# Mutating a nanobody against an IPExxxVDY family protein

The target, an IPExxxVDY family protein from Flavobacteriaceae (possibly a single domain): MIQFDMCESLIILDQSKNGILTFCNRSKLFQLIFNNLCFELYEWELDAFKEYIHQLDASYWEKQLKHWSQQRKIPISVGKKHFIVLVNKEELIEIKQLLRYEKLQPELIGYHDIDYTFIEN

The starting nanobody, numbered sequentially along the chain: QVQLQESGGGLVQAGDSLRLSCTTSGSLSSLKLVGWFRQAPGEEREFGASIYGETITNYADSVKGRFTISRDNAKNTVYLQMNSLKAEDTAVYYCAASRRFGFGRPEDFDYWGQGTQVTVSS

A model of the two together, with the target as the first chain:
Amino acid sequence: MIQFDMCESLIILDQSKNGILTFCNRSKLFQLIFNNLCFELYEWELDAFKEYIHQLDASYWEKQLKHWSQQRKIPISVGKKHFIVLVNKEELIEIKQLLRYEKLQPELIGYHDIDYTFIEN
Amino acid sequence: QVQLQESGGGLVQAGDSLRLSCTTSGSLSSLKLVGWFRQAPGEEREFGASIYGETITNYADSVKGRFTISRDNAKNTVYLQMNSLKAEDTAVYYCAASRRFGFGRPEDFDYWGQGTQVTVSS
């Protein structure tokens, strides 16, 4: 069973249609939530992820897998060889936009201001 | 099967610099992620630094600004330049590698060296 600790001083850094990026000042962890995925990352892990995502070549993967029936053809490595996240181009663009958070001035948001619609076990 | 061999460890004084090397048995260019971990006695192995591809470097907060990871694909060698060493940097340092991107967690790495001891005296 996976549980997420709630942060009393959670900061929303950016939000999109299908995702949200937050920072907890207590734990120093970022949460990148996108659809049903949640990445809990230290700042240096998030920084590496941003650069990796930026280097992904969506057109290459769409061409290589053009005959594949799946609609999500862009693989994102998350560190484990047995677990690959697949996205489409629109989702990749959305993730890239969430990861540009330093251009925004986030405001501190109280715990009760967060919509908790996580999937429970 | 890839083998990694660390070298360059030893005993130094606080404030000194030291450069660790990690040589690979195969082409380093095929190892997209390379990193350095360290383990002090009685503690868990902790992330120090990583490089993905040629340019994406990452550092734990405890070493940022003092340590620099680099790679020389022509020599099949990865380096860790350690400056301004402190007593708390004393540990066995492990080189690790993977063919894919990862977050610098031990489970992200497929290949590990045997480690080299770094001891920093005050």

All structures and binding effects here are model predictions, and experiments might show otherwise.

1. Carrying Gly104→Ser, the binder was predicted to attach more firmly. The glycine, in CDR3, had only grazed the target's Trp44. Serine hydrogen-bonded to Trp44 and lay against target Glu45, bonding to it through both hydroxyl and backbone, while binder Asp61 also came to rest on Trp44. A small polar side chain apparently suited this helical patch, and the design became the current lead.

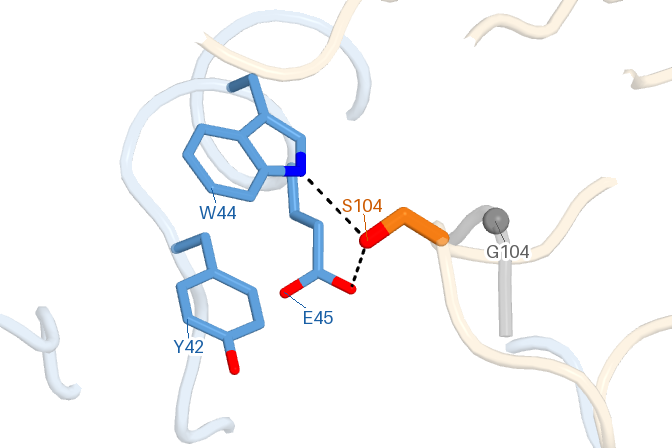
Gly104→Ser beside target Tyr42, Trp44 and Glu45, with the old side chain in gray, the new in orange and target residues in blue. In every panel, a dashed line is a polar contact in that particular model; only those that persist from model to model count as bonds in the text.

2. For the Ile56→Gly/Arg105→Lys variant, expected binding was far weaker than the current lead's, and no reliable complex emerged. Ile56, in CDR2, had covered target Ala48, Glu51, Tyr52 and Gln55. Arg105, in CDR3, had formed a salt bridge with target Glu45, bonded to the Glu40 backbone and leaned on Tyr42. Either stripping away the isoleucine or replacing the guanidinium could have been responsible, and both mutations were dropped.

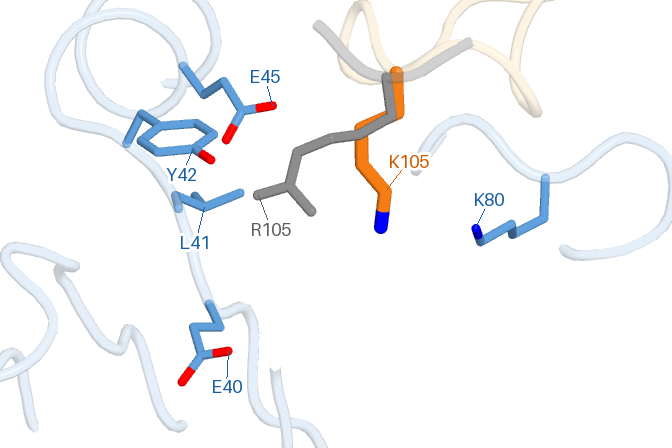
Arg105→Lys, laid onto the earlier design's pose, near target Glu40, Tyr42 and Glu45.

3. The binder bearing Glu54→Gly performed much like the current lead in the predictions. Neither residue at this CDR2 position made lasting contact with the target, which probably explains why losing the charge mattered so little. Glu54 stayed.

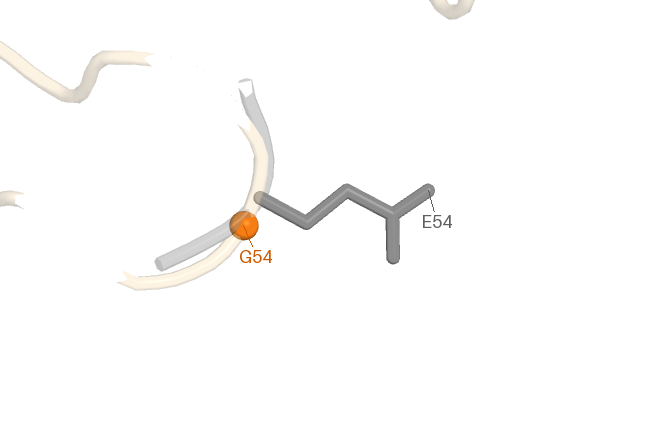
Glu54→Gly, with no target residue near enough to be drawn.

4. After Phe101→Trp, the binder was predicted to bind far more loosely and could not be placed with confidence. This CDR3 phenylalanine had nestled among target Ala48, Phe49, Tyr52 and Ser77, while its backbone hydrogen-bonded to Ser77 and the Gly79 backbone. The larger indole may not have fitted without pulling those bonds apart. The phenylalanine was retained.

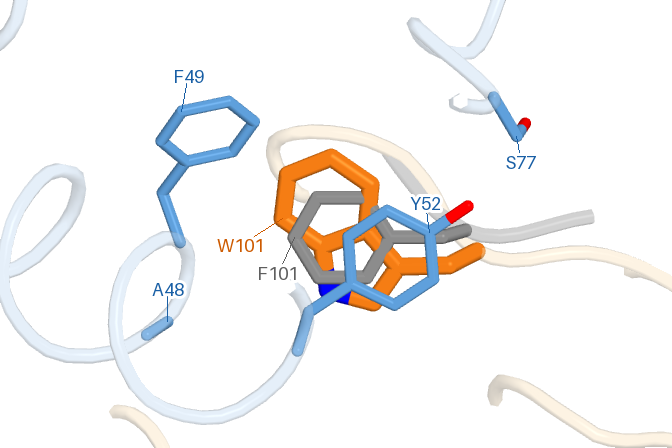
Phe101→Trp among target Ala48, Phe49, Tyr52 and Ser77.

5. The next mutation was Phe101→Val, and the predicted result was a steep decline, with no dependable binding mode. Valine is hydrophobic but short and branched, and presumably could not span the space the ring had filled between target Phe49 and Tyr52. The lead was unchanged.

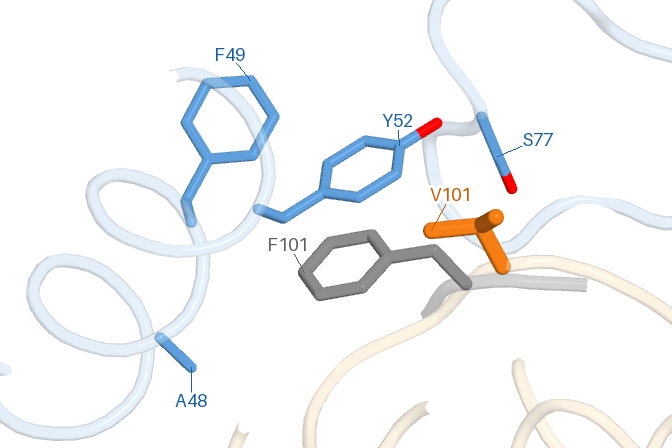
Phe101→Val, laid onto the earlier design's pose, among target Ala48, Phe49, Tyr52 and Ser77.

6. The Ile56→Ser/Asn58→His/Tyr59→Trp/Gly102→Ala design was computed to be an improved binder. In CDR2, Ser56 traded the isoleucine's broad packing for a hydrogen bond to target Glu51. Asn58 had rested on target Trp44 and Ala48, whereas the histidine lay on Asp47 and Ala48. Position 59 still only brushed target Trp44, as position 102 did Gly79. Polar groups facing the acidic side of the helix plausibly helped, though no single mutation could be credited. All four passed into the new lead.

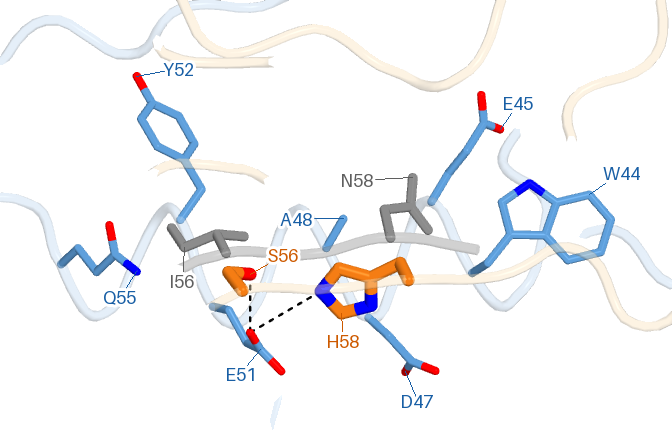
Asn58→His and Ile56→Ser against target Trp44, Asp47, Ala48, Glu51 and Gln55.

7. Carrying Ser56→Asp/Phe101→Glu/Phe103→Arg/Asp108→Glu, the binder was expected to attach far less firmly, and its position became uncertain. Phe103, in CDR3, had sat against target Phe39, Leu41, Glu45 and Phe49, so charges now replaced both it and Phe101 in largely hydrophobic surroundings. Asp56 put a carboxylate where serine had bonded to target Glu51, and Glu108 lengthened a side chain that had been salt-bridged to target Lys80. Losing the rings seemed the likeliest cause, but the effects were inseparable. None was kept.

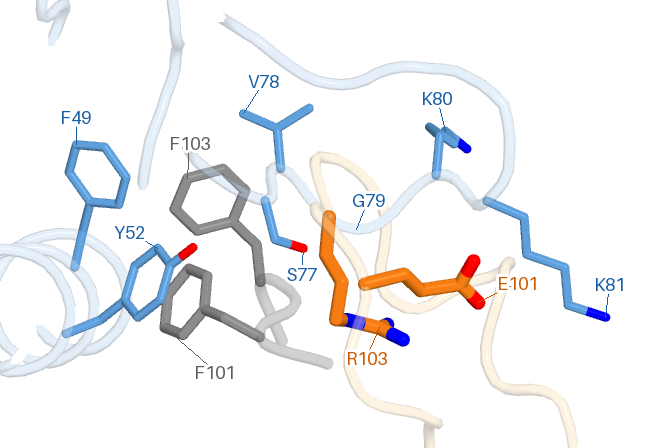
Phe103→Arg and Phe101→Glu, laid onto the earlier design's pose, near target Phe49, Tyr52, Ser77 and Val78.

8. For Arg100→Glu/Phe101→Leu/Ser104→Asn/Asp108→Asn, modelled binding was much weaker than the current lead's, without a trustworthy pose. Arg100 had bonded to the target's Gly79 backbone and touched Lys81. Its charge was now reversed, while the ring at 101, the compact serine against target Glu45 and the acid paired with target Lys80 were all replaced. Earlier substitutions made position 101 a suspect, but this design could not apportion blame and was discarded.

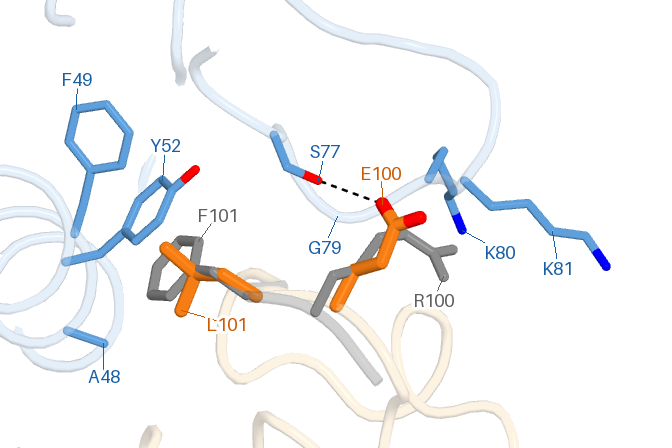
Phe101→Leu and Arg100→Glu near target Phe49, Tyr52, Gly79 and Lys81.

9. The binder bearing Arg105→Lys alone fell far short of the current lead in predicted binding, and no convincing complex formed. Lysine preserved the charge, so charge was evidently insufficient. Arginine's longer reach and forked guanidinium probably let it hold target Glu45 and the Glu40 backbone at once. This mutation could thus have accounted for design 2 by itself. Arg105 remained.

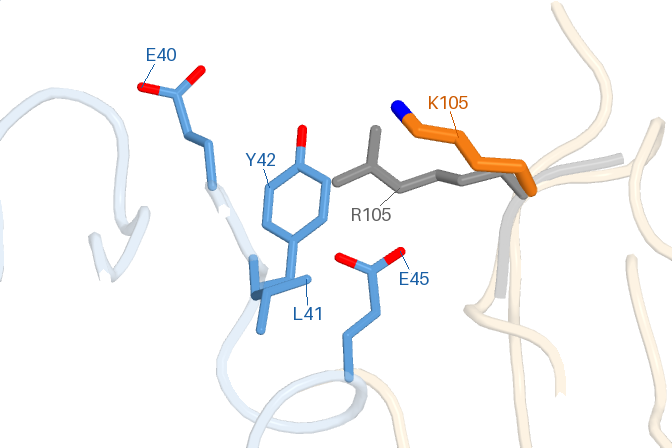
Arg105→Lys beside target Glu40, Leu41, Tyr42 and Glu45.

10. After Tyr52→Asn in CDR2, the binder was expected to bind far more loosely, with no well-defined placement. Its tyrosine had rested against the target's own Tyr52, which also flanked binder Phe101. A short amide probably could not sustain this aromatic cluster, and the tyrosine was kept.

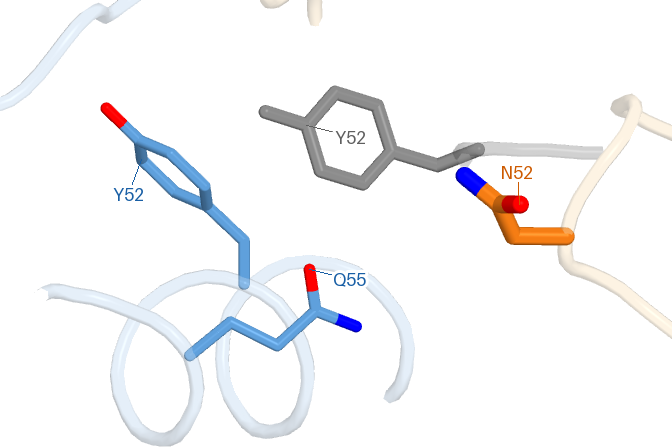
Binder Tyr52→Asn, laid onto the earlier design's pose, near target Tyr52 and Gln55.

11. Another design introduced Phe101→Tyr, and the computed outcome was a sharp decline, leaving the pose unresolved. The only addition was a hydroxyl at the ring's tip. The site formed by target Ala48, Phe49, Tyr52 and Ser77 may have offered it neither room nor a hydrogen-bonding partner. The lead stood.

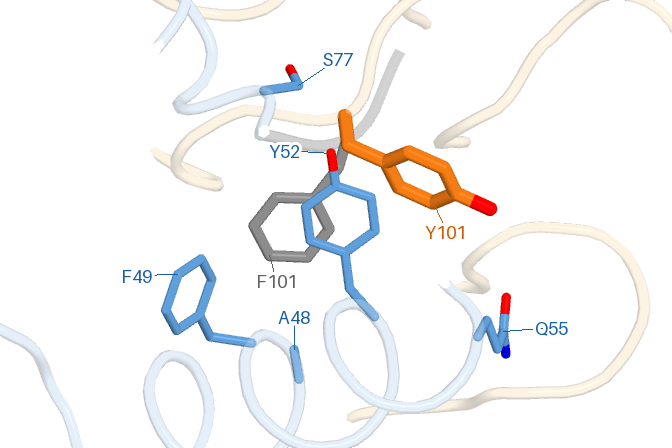
Phe101→Tyr, laid onto the earlier design's pose, among target Ala48, Phe49, Tyr52 and Ser77.

12. For Arg100→Asp, the predicted verdict was an improved binder. This CDR3 position gave up its bond to the target's Gly79 backbone and its contact with Lys81, and settled against Ser77 instead. Those contacts alone did not explain the gain. An acid may have been more comfortable than arginine near target Lys80 and Lys81, although no salt bridge appeared; if so, Glu100 was probably not the problem in design 8. This became the current lead.

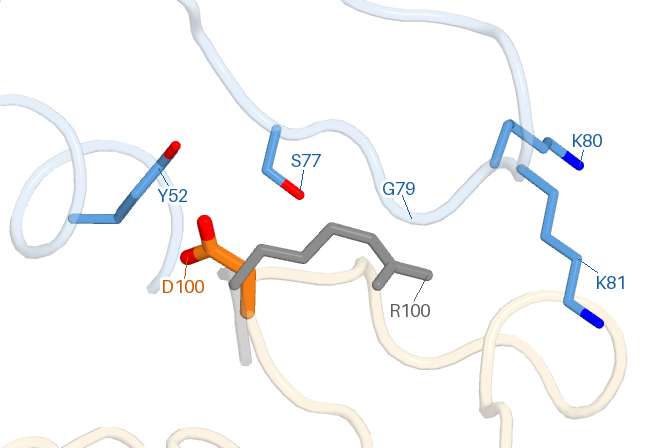
Arg100→Asp near target Ser77, Gly79, Lys80 and Lys81.

13. Carrying Trp59→Phe, the binder was predicted to attach about as firmly as before. Both rings only skimmed target Trp44, suggesting that the choice of aromatic at this CDR2 position mattered little. The lead kept its tryptophan.

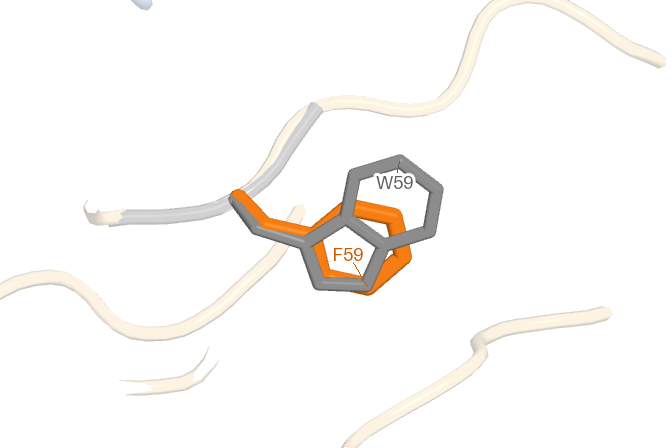
Trp59→Phe, with no target residue close enough to be shown.

14. For His58→Asn/Trp59→Tyr/Ala102→Gly/Ser104→Gly, expected binding was far below the current lead's, and no credible complex was found. All four restored starting residues. In the lead, His58 had lain along target Asp47, Ala48 and Glu51 and hydrogen-bonded to Glu51, while Ser104 had pressed against Glu45 and bonded to it through its backbone. Trp59 and Ala102 had been peripheral. Lost helix contacts, or a CDR3 loosened by the glycines, might have explained the result. The reversions were dropped.

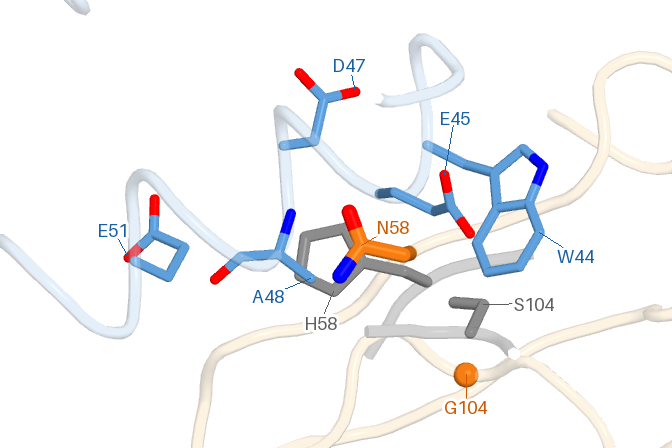
His58→Asn and Ser104→Gly near target Trp44, Glu45, Asp47, Ala48 and Glu51.

15. The binder bearing His58→Asn/Trp59→Tyr/Asp100→Arg/Ser104→Gly greatly underperformed the current lead in the predictions, though it still docked. Asn58 touched target Ala48 and bonded to the Trp44 backbone but lost Asp47 and Glu51. Gly104 scarcely met target Glu45, Arg100 swapped Ser77 for Lys81, and Tyr59 remained marginal. A new bond from binder Ser56 to target Gln55 did not compensate. Undoing the individually favorable mutations at 100 and 104 probably contributed, and the lead was retained.

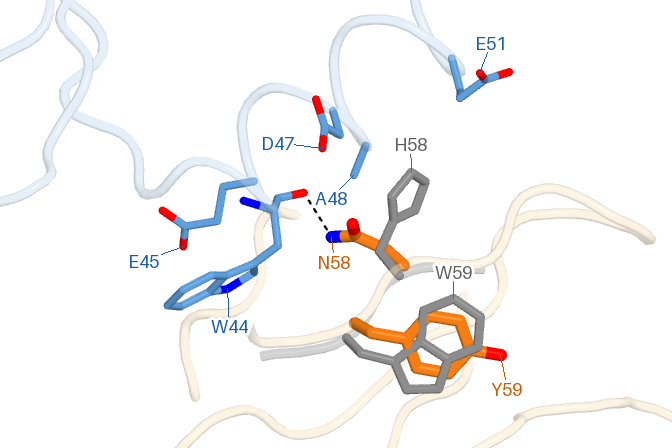
His58→Asn and Trp59→Tyr near target Trp44, Asp47, Ala48 and Glu51.

16. After Ser98→Ala/Asp108→Gly, the binder was predicted to bind more tightly. Position 98, in CDR3, had no persistent target contact either way. Asp108 had lain against target Gly79 and Lys80, forming a salt bridge with the lysine, whereas glycine only grazed Gly79. The contacts did not explain the improvement; a change in loop shape was possible, and neither mutation was tested alone. Both entered the new lead.

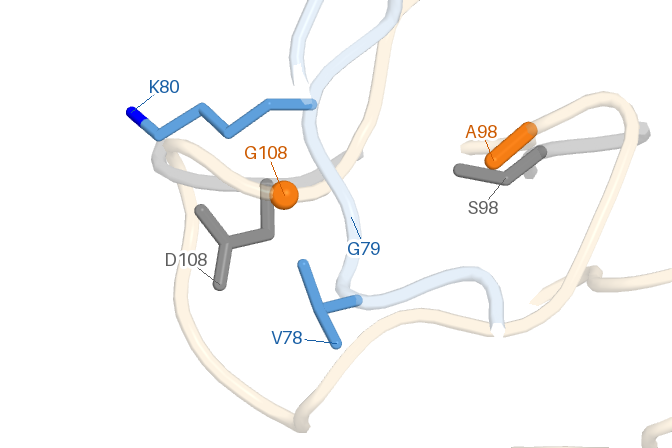
Asp108→Gly and Ser98→Ala, shown with target Val78, Gly79 and Lys80.

17. The binder next received Ser56→Thr, and the modelled outcome was a large decline, with no reliable placement. Serine had hydrogen-bonded to target Glu51, and threonine's methyl group may have disturbed that geometry. Bulk alone was an unconvincing explanation, since earlier leads had accommodated isoleucine here, albeit with different neighbors. Ser56 stayed.

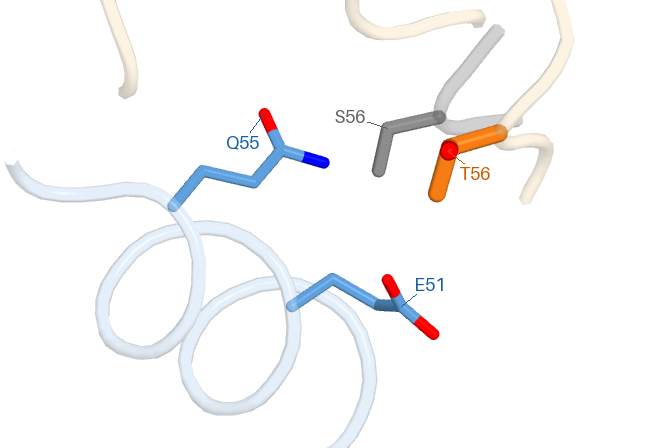
Ser56→Thr beside target Glu51 and Gln55.

18. The Phe101→Met variant was computed to be a severely impaired binder, without a settled pose. Methionine is hydrophobic and similar in size, but its flexible chain presumably could not reproduce a flat ring's fit against target Phe49 and Tyr52. Like the other replacements here, it pointed to a strict shape requirement, and it was not kept.

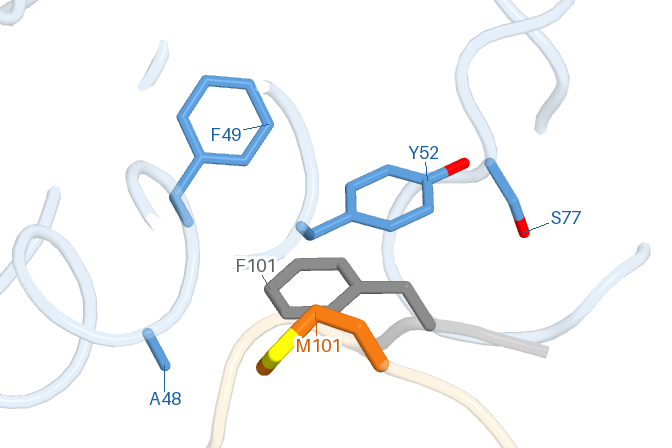
Phe101→Met among target Ala48, Phe49, Tyr52 and Ser77.

Design 16 was the best overall, with a confidently modelled interface and far better predicted binding than the starting nanobody. It carried Ile56→Ser/Asn58→His/Tyr59→Trp/Ser98→Ala/Arg100→Asp/Gly102→Ala/Gly104→Ser/Asp108→Gly.

Its sequence: QVQLQESGGGLVQAGDSLRLSCTTSGSLSSLKLVGWFRQAPGEEREFGASIYGETSTHWADSVKGRFTISRDNAKNTVYLQMNSLKAEDTAVYYCAAARDFAFSRPEGFDYWGQGTQVTVSS

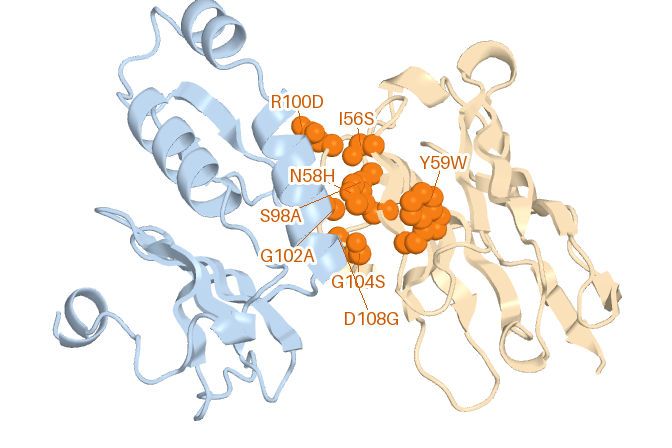
The whole final complex, with the target in pale blue, the binder in pale orange and side chains that differ from the start as orange spheres.

Against this target, the predictions favored a hydrophobic core built on binder Phe101, among target Ala48, Phe49, Tyr52 and Ser77, with its backbone bonded to Ser77 and Gly79. Binder Tyr52 supported it against target Tyr52, and Phe103 covered target Phe39, Leu41, Phe49 and Val78, though Phe103 was never mutated alone. Binder Phe47, Ala60 and Asp61 added framework contacts with target Trp44.

Around that core, the predictions favored hydrogen-bonding partners for the target's acids: Arg105 and a small Ser104 at Glu45, and Ser56 and His58, which arrived together, at Glu51. Near the target's lysine-bearing loop they preferred aspartate to arginine at binder position 100, while the salt bridge from position 108 appeared dispensable. Positions 54 and 59 tolerated the single mutations tried.

The mutations to avoid, by these predictions, were any of the tested replacements for Phe101, loss of the ring at binder position 52, and even the seemingly conservative Arg105→Lys and Ser56→Thr. At these positions, exact shape appeared to matter as much as chemical class.